Side-chain changes in a minibinder against a Parapedobacter tetratricopeptide repeat-containing protein

Target sequence, possibly a single domain of the protein: MAKKKIATSTRMEEARQLEKAGKHAEALKLYRTLTRGKRLNADAYNRMMVILRKQKQYKTELEVIRRAIAAAEAAEAANRKAIGERDRDSAALSRKLADSLGLLNDEGLPVYEDPQVTAWRKREAVVEKRIRSAGSRR

Starting 74-residue minibinder: SEALIKAAVEQLRKDVLAVAKEKGVSATELYARTVETFYEKYGKALKKLSPEEVAFVKKQFDIQGPRVAELEAQ

Co-folded model of the target and the binder:
């Protein structure tokens, strides 16, 4: 835990220095590696999106945004699974209560979204429009 | 509504007692864990309810907890 956390923060700092030095390809490569960890690294995703947007690599930025959203959803699903596996009876009882209170959406999930994910969905829509407005997108 | 919230938490009490009896575990402990799990998984979704309804949910949990303990002791 502590060793992995220290190594991650050091590599994030290295990536930021590469970015500041204008070494964007190297920074993107390192940021991408940092997104492959078990924990969601929202900062690494956000820096990749900024770099790609400045370079007008909109299709690549869109791909990164979609990966970030999928990673956040996977992390939340894993967390829900872990909570449920810890105590299956309490999970089933609490879910029934949440359903009775109208707190589940049509997919049976809580009616709540992390603000980071909401922000990424808004950026996704902007980038999709930008691609369409470029007049040559496939 | 408050009536629907009251009924939902009353049903939780009944369900907890039934599951605890079937599983051979403490109903008081299962109730406490279930309320904890509810907030952990659905607490942020409570923003869909009015502040008054959120407070009423908590009030109902506080009412029904001692009721679970009382009925378990019987």
């Amino acid at each position: 835990m502590a060793k992995k956390k220290i190594a991650t923060s050091t590599r994030m700092e290295e990536a930021r220095q590469l970015e500041k030095a204008g070494k964007h390809a190297e920074a993107l490569k390192l940021y991408r590696t940092l997104t492959r960890g078990k924990r969601l690294n929202a900062d690494a995703y956000n820096r990749m999106m900024v770099i790609l947007r400045k370079q007008k690599q909109y299709k690549t930025e869109l791909e990164v945004i979609r990966r970030a959203i999928a990673a956040a959803e996977a992390a939340e699903a894993a967390n829900r699974k872990a909570i449920g596996e810890r105590d299956r009876d309490s999970a089933a009882l609490s879910r029934k209560l949440a359903d009775s209170l109208g707190l589940l959406n049509d997919e049976g999930l809580p009616v709540y979204e992390d603000p980071q994910v909401t922000a990424w969905r808004k950026r996704e829509a902007v980038v999709e429009k930008r691609i369409r407005s470029a007049g040559s997108r496939r | 509504s408050e009536a629907l919230i009251k009924a939902a938490v009353e049903q939780l009490r009944k369900d907890v007692l039934a599951v605890a009896k079937e599983k051979g575990v403490s109903a008081t402990e299962l109730y406490a864990r279930t309320v904890e799990t509810f907030y952990e998984k659905y607490g942020k979704a409570l923003k869909k309810l009015s502040p008054e309804e959120v407070a009423f949910v908590k009030k109902q949990f506080d009412i029904q907890g001692p009721r679970v303990a009382e009925l378990e002791a019987q």

The site is a largely helical stretch of the target from Arg80 to Leu101, together with loop residues out to Tyr112. Charged Arg86, Asp87 and Asp89 precede a nonpolar surface formed by Leu93, Leu97, Ala98, Leu101 and Leu103. Below, residues numbered up to 74 are the binder's, and higher numbers are the target's. All structures and binding effects are computed predictions, not experimental measurements.

The first mutant is Val16→Leu + Thr37→Asn. Val16 in binder helix 1 grazes Leu93, while Thr37 in helix 2 meets Ser94 and hydrogen-bonds to Ser90. Built from the starting design, this mutant is predicted to be the weaker binder. Leu16 rests on Leu93 and Asn37 bonds to Ser94 instead, but Lys23 and Ala45 lose packing, which may outweigh those gains.

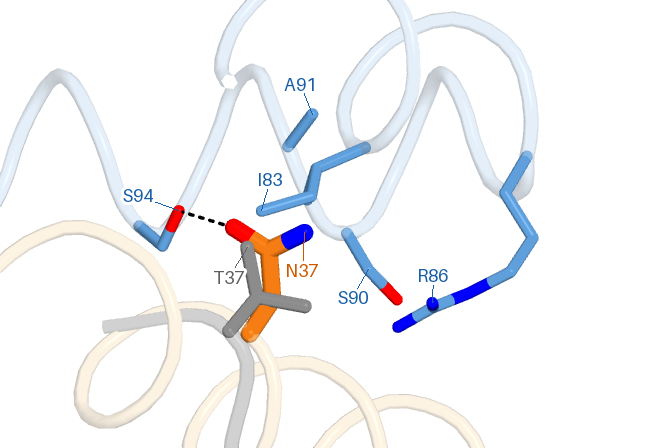
Thr37→Asn near target Ser90, Ala91 and Ser94, with the old side chain gray, the new one orange and target residues blue. Each close-up shows one of several predicted models, with close polar atoms joined by dashes; the discussion ignores those that don't recur across predictions.

Val19→Ile + Ala45→Val alters residues lying against target Asp89 and Val111, respectively. After these changes, the predicted affinity is lower. Ile19 shifts to Leu93, and Val45 to Leu103, Pro110 and Tyr112. The added bulk may disturb helix 2, since Lys41 leaves Arg80 and Leu46 leaves Leu103.

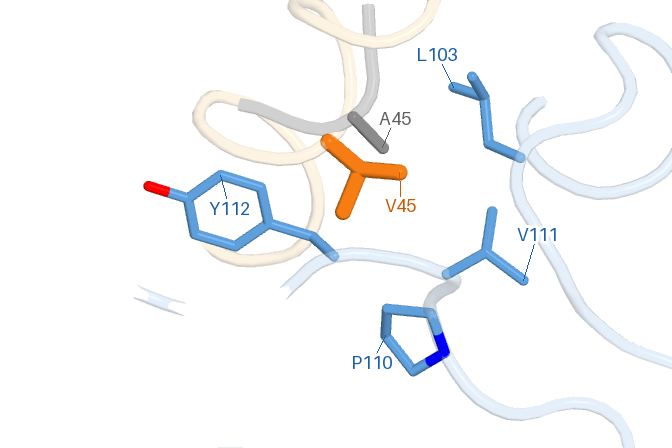
Ala45→Val beside target Leu103, Pro110, Val111 and Tyr112.

In Ala8→Ser + Lys41→Leu, the original alanine touches target Leu101 and the lysine lies along Arg80 and Ile83. The pair seems to help predicted binding and becomes the running best. Both positions keep their partners, and Ser8 adds a hydrogen bond to Ser100. Leucine plausibly preserves lysine's hydrocarbon contact without placing a positive charge beside Arg80, though either change could be responsible.

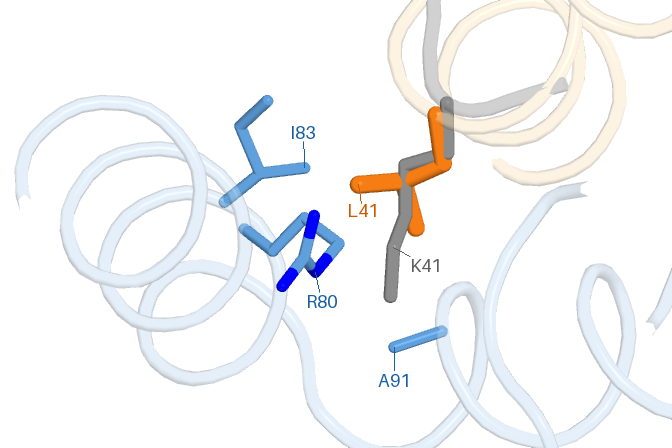
Lys41→Leu with target Arg80, Ile83 and Ala91.

Lys23→Asp + Lys44→Leu replaces one lysine salt-bridged to target Asp89 and another resting on Tyr112. The binder carrying both is predicted to underperform the running best. Leu44 retains Tyr112, but Asp23 sets a negative charge near Asp89, probably turning attraction into repulsion.

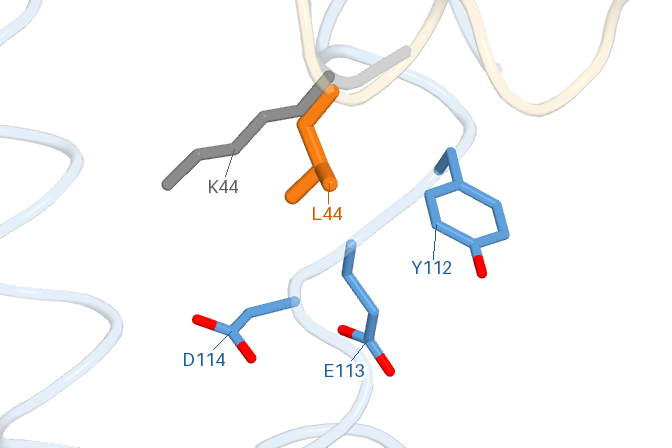
Lys44→Leu near target Tyr112, Glu113 and Asp114.

Thr34→Ser + Glu40→Trp is built from the running best, where Thr34 contacts Ser90, Leu93 and Ser94, and Glu40 pairs with Arg86. It is the weaker binder in the model. Ser34 keeps only Ser90, and Trp40 lies on Ile83. Losing threonine's methyl group, the salt bridge or both could explain the decline.

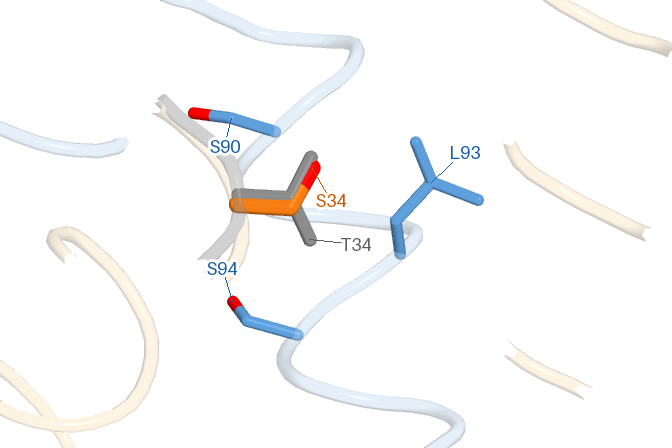
Thr34→Ser facing target Ser90, Leu93 and Ser94.

Tyr42→Phe + Lys47→Glu changes a ring nestled among target Ser94, Arg95, Ala98, Leu104 and Pro110, and a lysine that skims Tyr112. Afterward, the computed affinity is about the same. Phe42 keeps all those neighbors and Glu47 has no lasting partner, suggesting that the ring matters more than its hydroxyl.

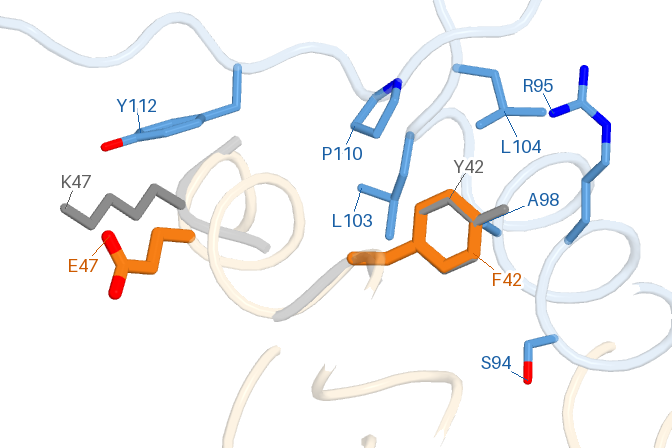
Tyr42→Phe + Lys47→Glu with target Arg95, Ala98, Leu104, Pro110 and Tyr112.

Ser8→Thr + Asp15→Gln involves the serine bonded to target Ser100 and an aspartate salt-bridged to Lys96. The pair seems to do little to predicted binding. Thr8 touches Ser100 and Leu101 without the hydrogen bond, and Gln15 only brushes Leu93 and Lys96. Neither polar link appears essential.

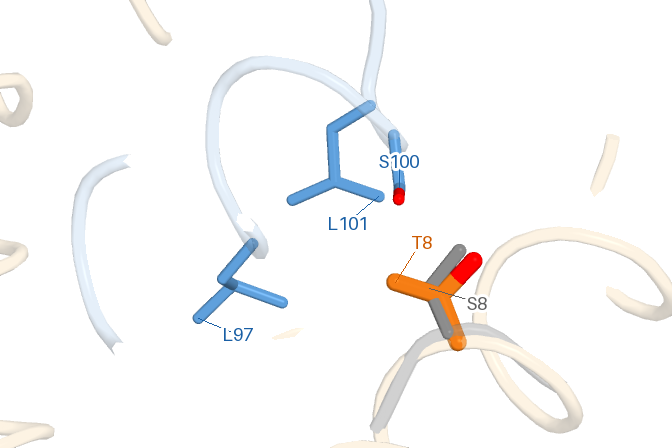
Ser8→Thr beside target Leu97, Ser100 and Leu101.

Phe38→Leu + Glu40→Val replaces the ring spanning target Leu97, Ala98, Leu101 and Leu103, along with the salt-bridge partner of Arg86. This mutant falls short of the running best in modelled binding. Leu38 no longer reaches Leu101 or Leu103, and Val40 contacts Ile83. Reduced nonpolar coverage and the missing charge pair may both contribute.

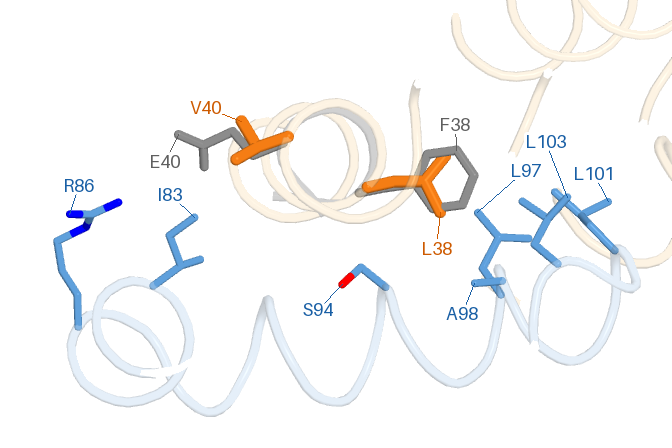
Phe38→Leu + Glu40→Val with target Ile83, Arg86, Leu97, Leu101 and Leu103.

Thr37→Val + Lys44→Gly changes the threonine bonded to target Ser90 and the lysine on Tyr112. The mutant is predicted to be neither clearly stronger nor weaker. Val37 fits against Ile83, Asp87, Ser90 and Ala91, while Gly44 scarcely reaches Tyr112. Valine's threonine-like shape and new hydrogen bonding from Thr34 to Ser90 may offset the losses.

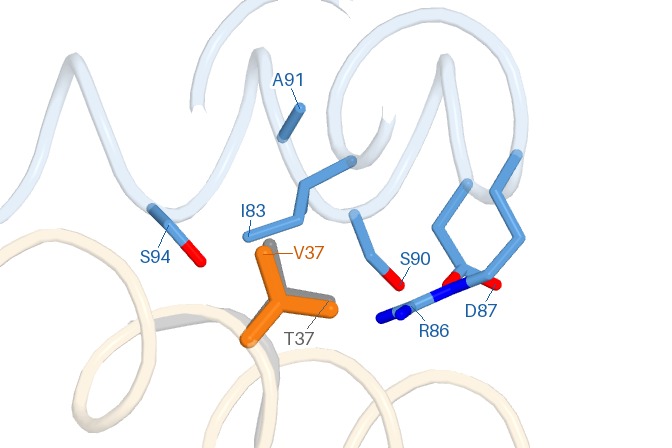
Thr37→Val among target Ile83, Asp87, Ser90 and Ala91.

In Leu4→Ile + Leu12→Phe, both leucines start with marginal contact, Leu4 at target Ser100 and Leu12 at Leu93 and Leu97. After the changes, the expected affinity is essentially unchanged. Ile4 stays marginal, while Phe12 settles onto Leu93 and Leu97. That gain may be balanced by losses elsewhere, including Leu49's contact with Leu103.

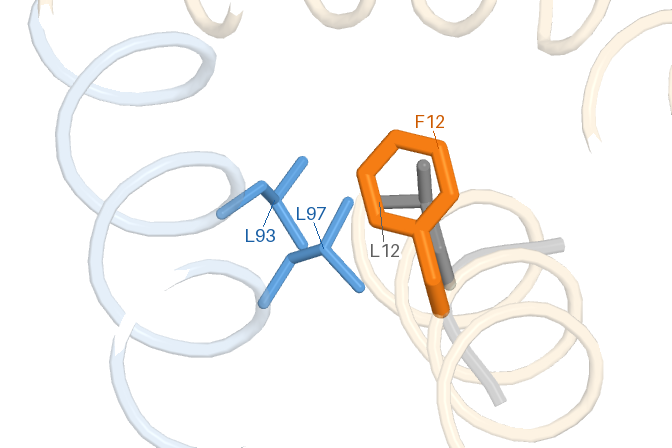
Leu12→Phe next to target Leu93 and Leu97.

Leu4→Phe + Leu46→Phe enlarges the leucine near target Ser100 and another that contacts Leu103. The changes appear to make little difference to computed binding. The rings lie against those same partners, while Ile5 loses Leu101, so the extra bulk may merely redistribute contact.

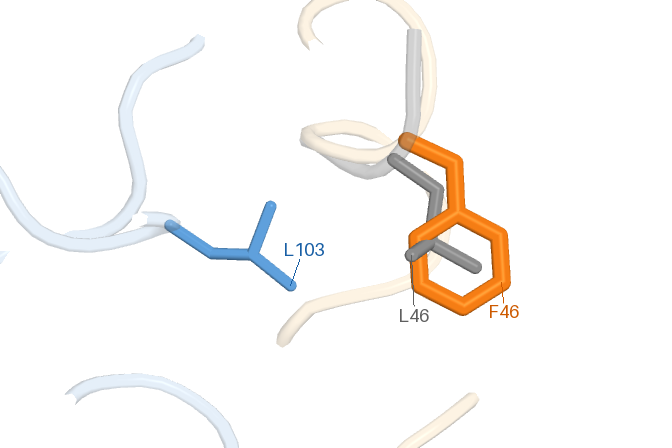
Leu46→Phe beside target Leu103.

Val19→Leu + Phe38→Arg alters the valine at target Asp89 and the ring covering the leucine cluster. The binder carrying them is predicted to underperform the running best. Leu19 adds Leu93, but Arg38, though still on Leu97, gives up Ala98, Leu101 and Leu103. A charged group is probably costly to place on this nonpolar patch.

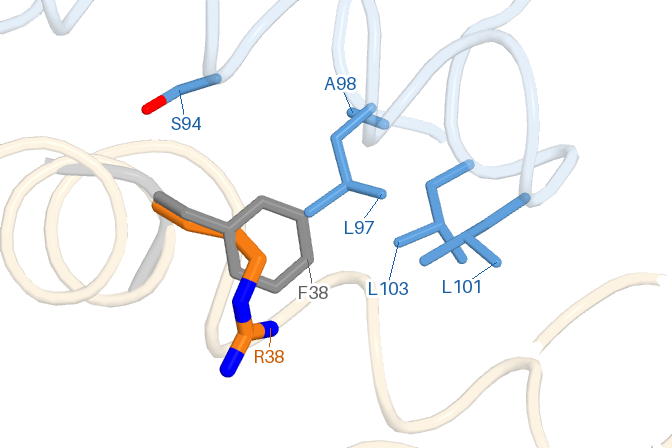
Phe38→Arg with target Leu97, Ala98, Leu101 and Leu103.

Ala45→Ser + Lys47→Ala is built from the running best, where Ala45 touches target Val111 and Lys47 skims Tyr112. It is predicted to be the stronger binder, and both changes are carried forward. Ser45 contacts Leu103 and hydrogen-bonds to the backbone of Val111 and Tyr112, while Ala47 has no stable contact. A small hydroxyl anchoring the target loop is the likely reason, although neither change is tested alone.

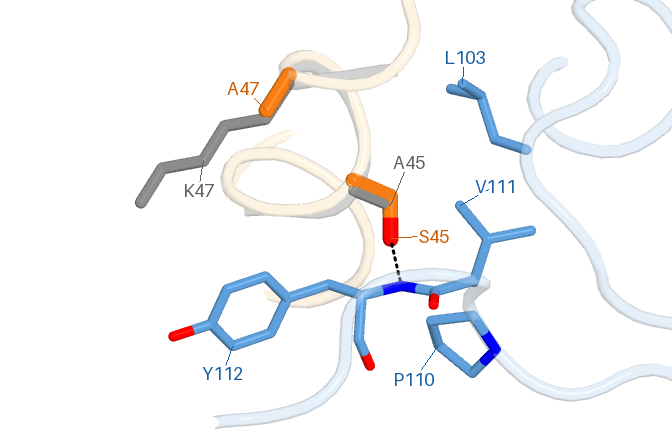
Ala45→Ser + Lys47→Ala near target Leu103, Val111 and Tyr112.

Leu12→Trp + Asp15→Gln revisits the leucine bordering target Leu93 and Leu97 and the aspartate paired with Lys96. After these changes, the modelled affinity is about the same. Trp12 rests on Leu97 and bonds to the backbone of Leu93. This may make up for the lost salt bridge and the hydrogen bonds lost by Ser8 and Thr37.

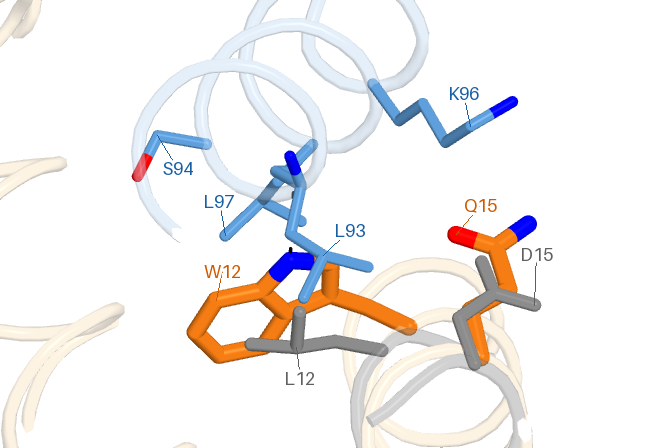
Leu12→Trp + Asp15→Gln with target Leu93, Lys96 and Leu97.

Val57→Leu + Gly65→Ala lies in helix 3, where Val57 just reaches target Leu101 and Gly65 has no regular partner. The pair seems to leave predicted binding much as it was. Leu57 meets Leu101 more fully and Ala65 remains uninvolved, suggesting that this peripheral contact adds little.

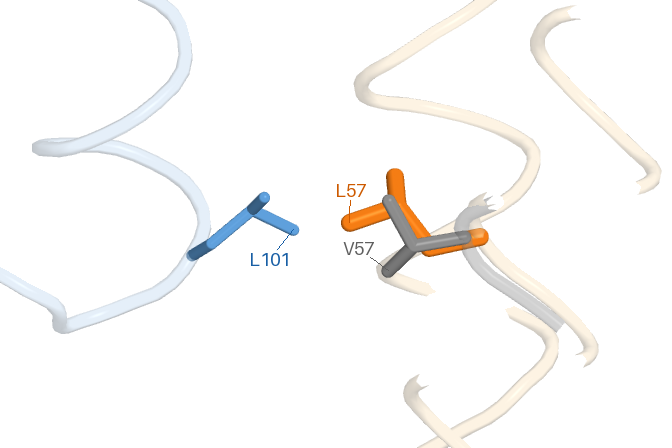
Val57→Leu beside target Leu101.

Phe38→Gln + Leu41→Tyr replaces the ring on the target's leucine cluster and the leucine against Arg80 and Ile83. This mutant is predicted to bind far more weakly than the running best. Gln38 hydrogen-bonds to Ser94 but abandons Ala98, Leu101 and Leu103. Tyr41 bonds to Arg80 and reaches Pro110, while Ser45 loses its bond to Tyr112. The new polar links apparently cannot replace the lost packing and loop contact.

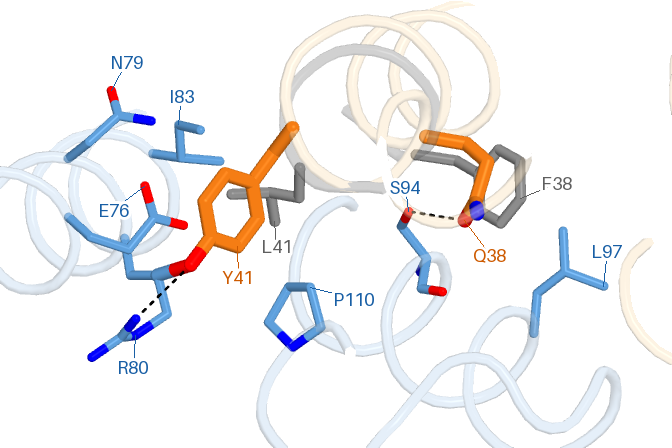
Phe38→Gln + Leu41→Tyr with target Arg80, Ile83, Ser94, Leu97 and Pro110.

Leu30→Ala + Leu41→Pro replaces one leucine on target Ser90 and Leu93 and another on Arg80 and Ile83. It is by a large margin a weaker binder than the running best in the model. Ala30 loses steady contact, and Pro41 retains only Ile83. Proline lacks a backbone amide hydrogen and may distort helix 2, compounding the loss of Leu30's packing.

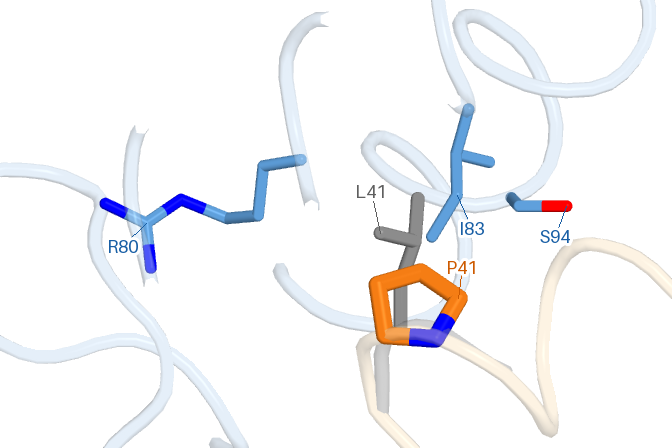
Leu41→Pro near target Arg80, Ile83 and Ser94.

The best design overall carries Ala8→Ser + Lys41→Leu + Ala45→Ser + Lys47→Ala. It is predicted to bind far better than the starting design, and its interface is modelled with confidence.

Final sequence: SEALIKASVEQLRKDVLAVAKEKGVSATELYARTVETFYELYGKSLAKLSPEEVAFVKKQFDIQGPRVAELEAQ

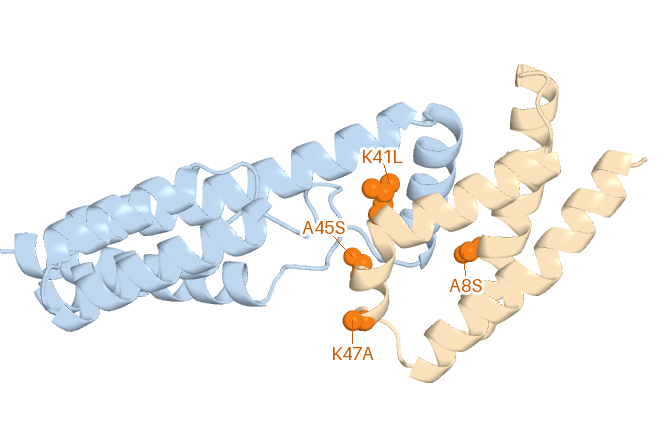
The final complex, with the target pale blue, the binder pale orange and side chains that differ from the start as orange spheres.

The predictions favor an interface carried mainly by binder helix 2, although paired changes leave each position's role an inference. They favor phenylalanine at 38 over the target's leucine cluster, an aromatic ring at 42, leucine at 30 and threonine at 34 along Ser90 and Leu93, leucine at 41 beside Arg80 and Ile83, and serine at 45 to bond with the loop backbone. Lys23 and Glu40 supply charges complementary to target Asp89 and Arg86.

Positions 4, 12, 15, 46, 57 and 65 tolerate the changes tried without a predicted gain, as do 8 with threonine and 37 with valine. The predictions argue against smaller, polar or charged replacements for Phe38, proline within helix 2, trimming Leu30 or Thr34, losing the acid at 40, and placing a negative charge beside target Asp89.